# Mutations in a nanobody designed against a pyridoxamine 5'-phosphate oxidase family protein

The target is a pyridoxamine 5'-phosphate oxidase family protein from Catenulispora.

Target sequence: MTEDFAQIHLAPLLRVEAMYLLGDTGVGFVICAKEGMTTRRPGIHAVERGAVVILALMTAELEKQLDDELPVTYLVEAVDEATGAGWSVSVTGPVEIVVDPVLRAHYRRTLPGFESDRGVRVLRLIPRLVDGHRFHRISAAL

Starting nanobody, numbered sequentially rather than by an antibody scheme: DVQLQASGGGSVQAGGSLRLSCVASQNIESFFSLGWYRQVPGSQRERVALIQNDYKDYAGSVEGRFTISRDNAKNSIYLQMNNLKPEDSAVYYCRAFDGTRYWGQGTQVTVSS

A model of the two together, with the target as the first chain:
Amino acid sequence: MTEDFAQIHLAPLLRVEAMYLLGDTGVGFVICAKEGMTTRRPGIHAVERGAVVILALMTAELEKQLDDELPVTYLVEAVDEATGAGWSVSVTGPVEIVVDPVLRAHYRRTLPGFESDRGVRVLRLIPRLVDGHRFHRISAAL
Amino acid sequence: DVQLQASGGGSVQAGGSLRLSCVASQNIESFFSLGWYRQVPGSQRERVALIQNDYKDYAGSVEGRFTISRDNAKNSIYLQMNNLKPEDSAVYYCRAFDGTRYWGQGTQVTVSS
């Protein structure tokens, strides 16, 4: 059986559209440097009053990035495996670690829970740069 | 923009005390996070103390000896440093965060044995 070739249409997202796709809550990745390369660390996020609040699994690399007060990039993607359609959004900006236990409890009520707090930090990211694309398959004509 | 003016550094013998002050050019109640950082030449800048709302967090090396506080009426934050040790010698910086990071100019603290 010969499968039809499909083409992928790629369109940039407006900032407001990208922030909407992040949704109230979701799962994504914090982008880290490791040994001169980039890696991803899982995060669970919520959007609250224009900030992205992230429960992130910490590594030495992410901890150094925060100690150096460097901006952080957070990536969220969704792809429908059946169609190959989807989107990606990256949010980059300054981040502050949340140390106040009352604030941590507040943010944890707005996020899907982790089963364990081990190695988890609460980060508050202010989106300075929001970048994203939507992509979808164009069906072959009959 | 926001300006932070740090003062109160100086030289002191080990075991002594100093109080650092930092005056902001605007209402400090608007900041998510206020803090003190320090740096020894050739090293990374290190967080010493943070205040978020009424919660105070300290680096382990200064816990029990240093106290961060604020006076909203004076737009000021403070660092009371007691039982100072030679390893506390550094340039100390105040910092505020509201989505943008604002740094004060450093004030030198020197602790001699």

All structures and outcomes described here are computed predictions that have not been tested by experiment.

## F32L+G99S

The predicted change in binding for F32L+G99S is a decrease from the starting design, which remains the current lead. In that design, F32 in the binder's CDR1 lies against target E96, V98, L103 and R124, while G99 in CDR3 forms a hydrogen bond through its backbone to target R128. The mutant cannot be placed reliably on the target. Leucine may cover the patch less well than a flat ring, or serine may restrict a loop that relies on glycine's flexibility, but the two effects cannot be separated.

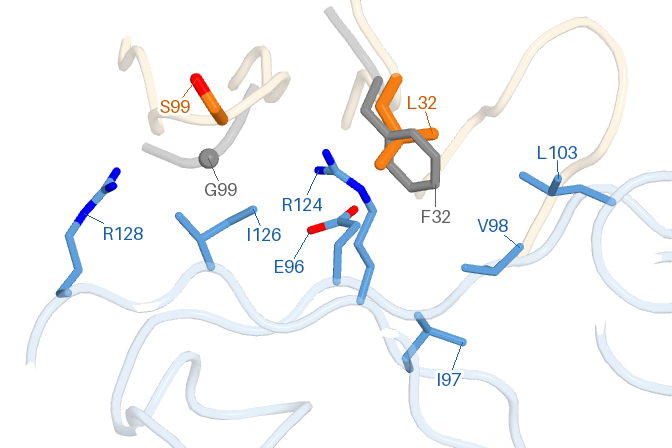
F32L+G99S near target E96, V98, L103, R124 and R128, with old side chains in gray, new ones in orange and target residues in blue. Only one of the repeated predictions is pictured each time, with dashes for its possible hydrogen bonds; the text counts only contacts that most of the models share.

## F32R

The binder bearing F32R is predicted to engage the target less tightly than the current lead does. Arginine could in principle pair with target E96, but no dependable binding mode emerges. A plausible reading is that the charged group is a poor replacement for a ring against the hydrophobic V98 and L103 of the target, particularly with the target's positive R124 alongside.

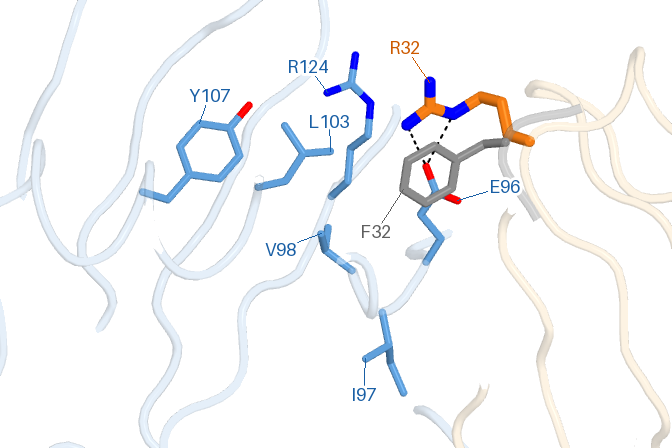
F32R beside target E96, V98, L103, Y107 and R124.

## Q52R+G99W

Q52R+G99W is computed to be affinity-reducing. In the current lead, Q52 of CDR2 rests on target V99 and hydrogen-bonds to the target backbone at I97, V99 and D100. A glutamine amide suits exposed backbone because it both donates and accepts hydrogen bonds, whereas the longer arginine side chain only donates. Tryptophan meanwhile adds considerable bulk where binder G99 meets target R128. Either mutation could be responsible, and the mutant's position on the target is uncertain.

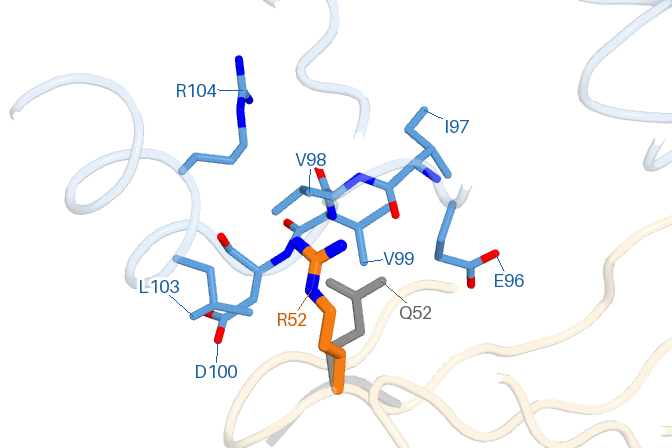
Q52R superimposed on the earlier design's pose, near target I97, V99 and D100.

## G99D

For this binder, G99D is predicted to help binding, and the mutant becomes the current lead. Binder D99 keeps the backbone hydrogen bond to target R128, and its side chain now rests against target I126. Contacts also appear elsewhere: binder Q44 meets target K64, binder F97 reaches target V95, and the backbone of binder D98 hydrogen-bonds to target R124.

The gain may therefore reflect a better seating of CDR3 as a whole. A negative charge should also be comfortable near the target's R124 and R128, although no salt bridge from the new aspartate is modelled.

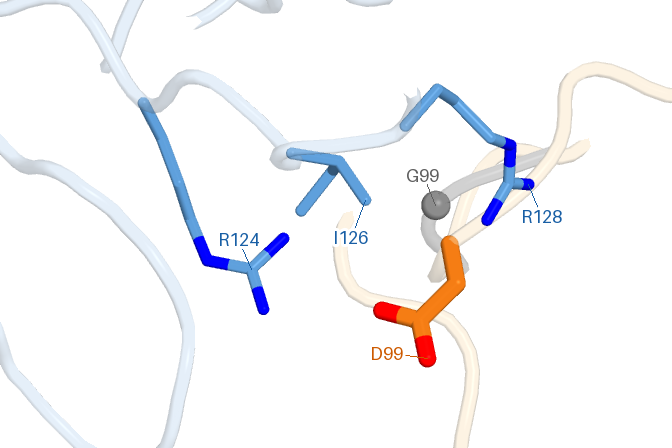
G99D with target R124, I126 and R128.

## S33L

S33L is predicted to weaken binding greatly relative to the current lead, which now carries G99D. S33 of CDR1 sits against target E96 and hydrogen-bonds to it, a natural pairing of a small hydroxyl with a carboxylate. Leucine cannot make that side-chain bond and needs more room. No trustworthy complex is obtained for the mutant, which is consistent with the loss of a polar partner for the glutamate, perhaps compounded by crowding.

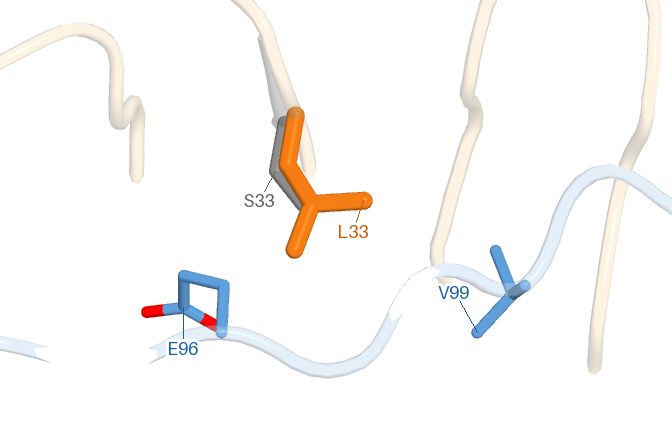
S33L next to target E96 and V99.

## R101Y

With R101Y, predicted binding goes up, and the mutation joins G99D in the current lead. R101 of CDR3 lies against target E69 and P94, forms a salt bridge with E69, and hydrogen-bonds to the target backbone at E69 and V95. Tyrosine preserves the packing and the bond to V95, while giving up both the salt bridge and the bond to the E69 backbone.

The contacts alone do not explain the improvement. One possibility is that a rigid aromatic ring fits the target's proline better than a flexible arginine does, and that the salt bridge is dispensable because binder R95 also pairs with target E69.

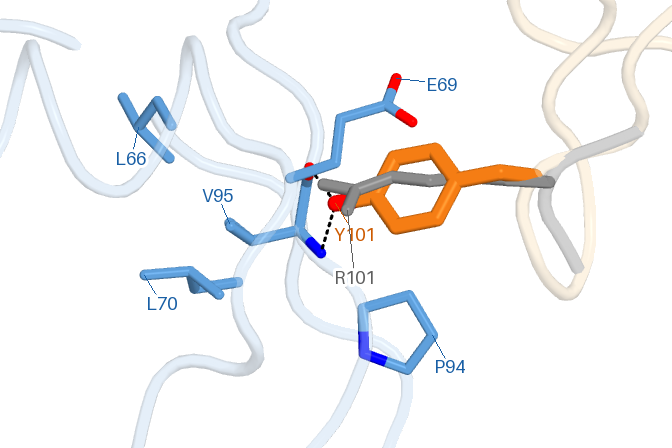
R101Y among target L66, E69, L70, P94 and V95.

## L50R+Q52R

The computed change in binding for L50R+Q52R is a large decrease. In the current lead, binder L50 touches target V99, and binder Q52 lies over target V98 and V99 while bonding to the surrounding backbone. The mutant has no well-defined placement. Two long, positive side chains probably suit this valine-rich stretch poorly and may repel each other. Q52R has again been tested with a partner, so its own cost is unknown.

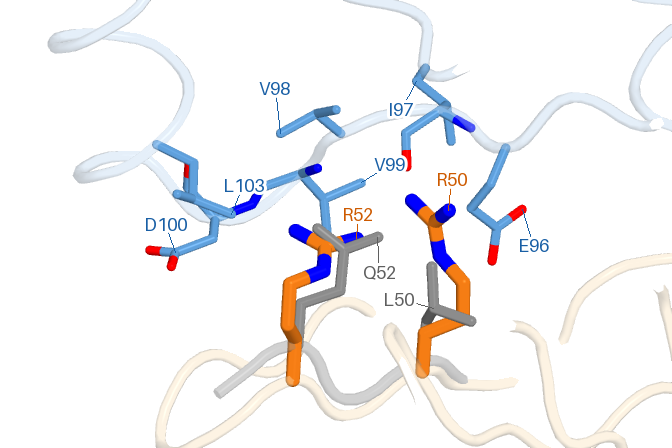
L50R+Q52R overlaid on the earlier design's pose, alongside target I97, V98, V99 and D100.

## S33G

The binder bearing S33G is expected to engage the target far less tightly than the current lead does. Glycine loses the serine's hydrogen bond to target E96 and only grazes that residue. Crowding cannot account for this result, since the side chain has been removed. What glycine and leucine have in common is the missing hydroxyl, which suggests that the hydrogen bond is the main contribution of binder position 33.

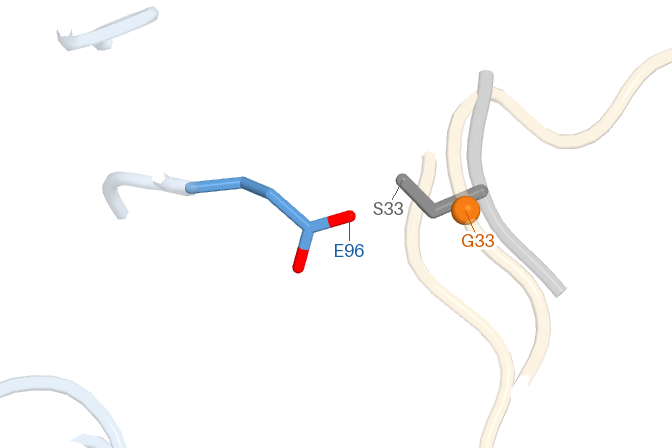
S33G and target E96.

## T100E

T100E is predicted to be roughly affinity-neutral and is not carried forward. T100 of CDR3 hydrogen-bonds to target R128, and glutamate replaces that bond with a salt bridge to the same residue. Charged groups must shed some bound water in order to pair, and that cost may cancel the added attraction here. A new salt bridge is not in itself evidence of a better interface.

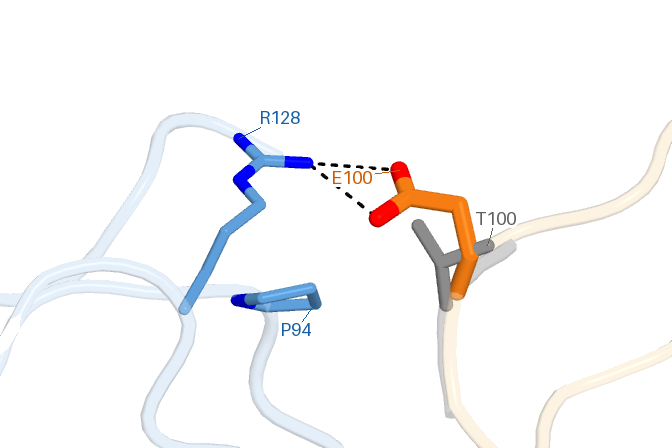
T100E near target P94 and R128.

## R95P+T100L

For this binder, R95P+T100L severely hinders modelled binding. R95, at the base of CDR3, forms salt bridges with target E69 and E96 in the current lead. Proline removes the charge and may distort the strand leading into the loop, while leucine removes the hydroxyl that binder T100 offers to target R128. The mutant's binding geometry is unresolved. Chemistry makes R95P the likelier cause, but neither mutation is tested alone.

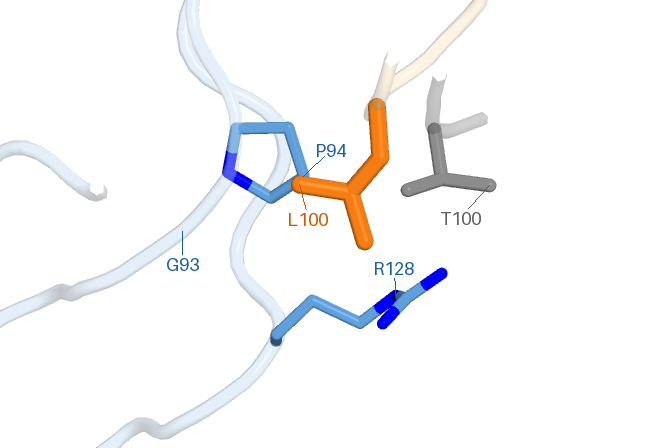
T100L mapped onto the earlier design's pose, with target G93, P94 and R128.

## Y55R

Y55R sharply weakens predicted binding. Y55 of CDR2 spreads across target V99, D100 and P101, where an aromatic ring offers a broad face to the valine and proline of a target loop. Arginine might seem a good partner for target D100, yet the mutant adopts no convincing orientation. This loop appears to reward the shape and packing of the ring more than a complementary charge.

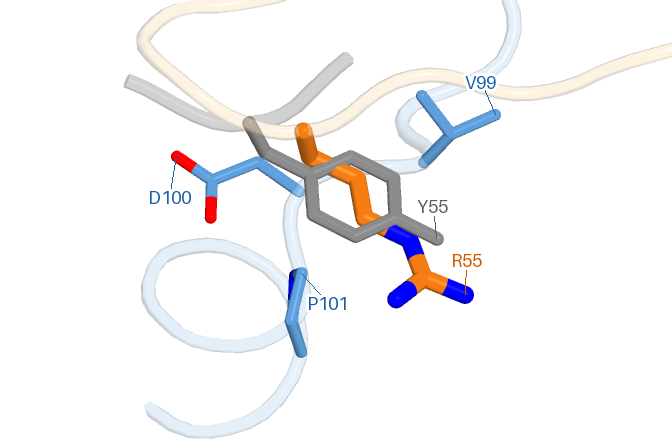
Y55R at target V99, D100 and P101.

## F32Y

With F32Y, computed binding goes down. The tyrosine still touches target E96 and R124 but loses the phenylalanine's contacts with target V98 and L103. CDR2 also loosens: binder Q52 gives up its packing against target V98 and its bond to the backbone of target D100, and binder N53 loses its own bond to that aspartate.

New interactions form elsewhere, with binder R45 bonding to the backbone of target D67, and binder R47 and D57 making salt bridges with target E63 and R121, respectively. The added hydroxyl seems to shift the nanobody away from a hydrophobic patch, and these polar gains apparently do not compensate.

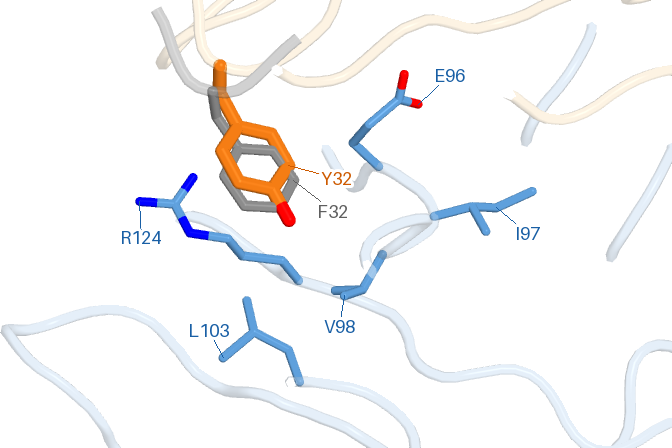
F32Y with target E96, V98, L103 and R124.

## F97S

For F97S, the predicted change in binding is a decrease. F97 of CDR3 covers target P94, V95, E96 and I126, whereas serine offers only a hydrogen bond to target E96. Binder Y101 gains contact with target I126 but leaves target E69, binder R95 loses its salt bridge to that same glutamate, and binder S33 no longer packs against target E96. The ring thus appears both to bury target surface and to hold neighbouring binder side chains in place.

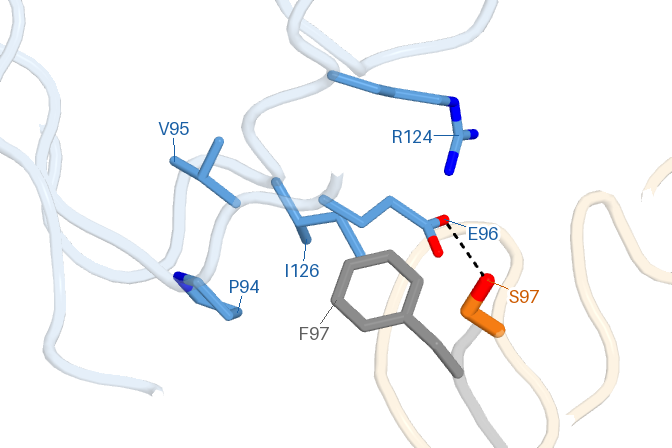
F97S beside target P94, V95, E96 and I126.

## I28V+D98R

The binder bearing I28V+D98R is predicted to engage the target more tightly than the current lead does, and it takes over as lead, retaining G99D and R101Y. Position 28 in CDR1 makes no persistent contact with the target as either isoleucine or valine. Position 98 in CDR3 only brushes target I126 as either aspartate or arginine. Direct contacts therefore leave the gain unexplained. Altered loop conformation or overall charge could contribute, and neither mutation can be credited separately.

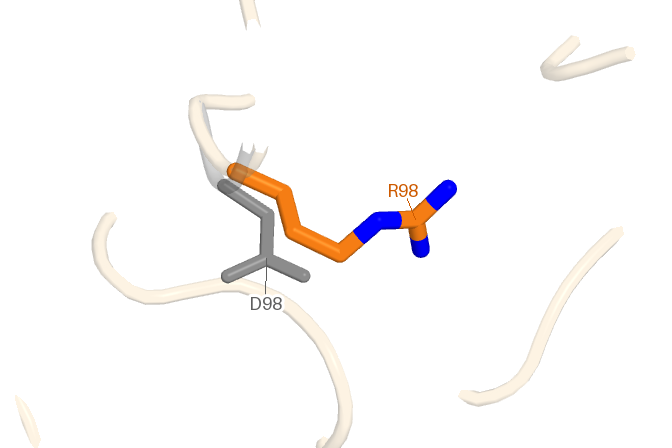
D98R, with no target residue near enough to be drawn.

## Q52L+Y55R

Q52L+Y55R is modelled as strongly affinity-reducing, and the current lead stands. Leucine lacks the amide with which binder Q52 bonds to the target backbone at I97, V99 and D100, and arginine removes the binder's Y55 ring from target V99, D100 and P101. The mutant cannot be positioned with any certainty. Because Y55R alone causes a large predicted loss in an earlier lead, this pair says little about Q52L itself.

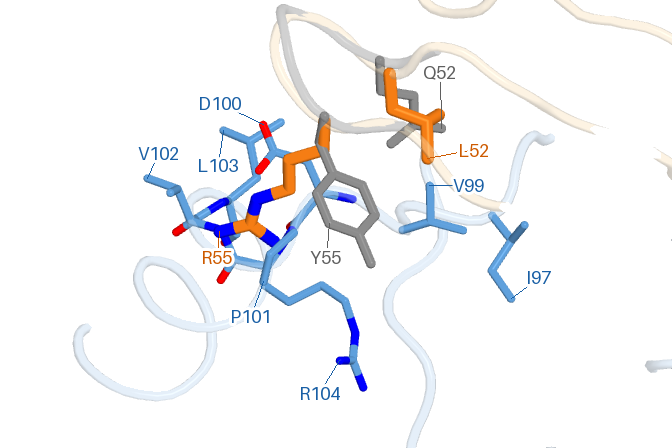
Q52L+Y55R superimposed on the earlier design's pose, near target I97, V99, D100 and P101.

## The resulting design and what the target favors

The best design overall is I28V+D98R+G99D+R101Y. Its predicted binding is far better than that of the starting nanobody, although its interface is modelled with only moderate confidence.

Final sequence: DVQLQASGGGSVQAGGSLRLSCVASQNVESFFSLGWYRQVPGSQRERVALIQNDYKDYAGSVEGRFTISRDNAKNSIYLQMNNLKPEDSAVYYCRAFRDTYYWGQGTQVTVSS

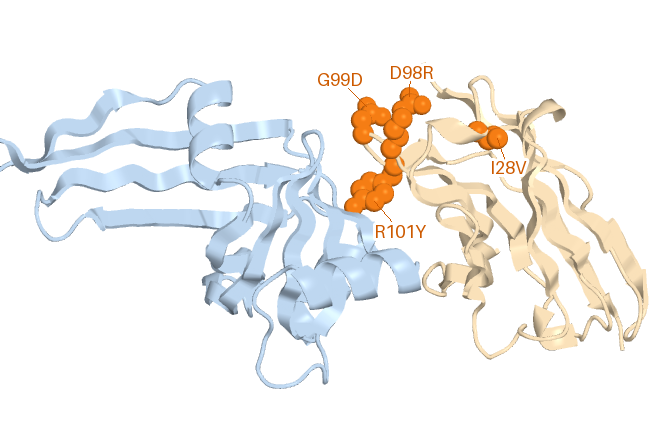
The whole final complex, with the target in pale blue, the binder in pale orange and the side chains of I28V+D98R+G99D+R101Y as orange spheres.

The predictions favor a binder that covers the target's strand and loops from P94 to P101 with aromatic rings. On the binder, this means phenylalanine at 32 against target V98 and L103, tyrosine at 55 against target V99 and P101, phenylalanine at 97 across target P94, V95 and I126, and tyrosine at 101 against target E69, P94 and V95.

Among these rings, they favor precisely placed polar groups. The clearest case is the hydroxyl of binder S33 at target E96. Binder R95, bridging target E69 and E96, and binder Q52, bonding to the target backbone, also seem worth keeping, as does the hydrophobic binder L50, although the evidence for all three comes from double mutants. Within CDR3, aspartate is preferred to glycine at 99, and position 100 accepts threonine or glutamate. I28V+D98R is favored as a pair, for reasons that remain unclear.

The predictions argue against replacing the rings at binder positions 32 and 55 with arginine, even with an acidic target residue nearby. They also disfavor adding a hydroxyl to binder F32, shrinking binder F97 to serine, and exchanging binder S33 for a residue that cannot hydrogen-bond to target E96.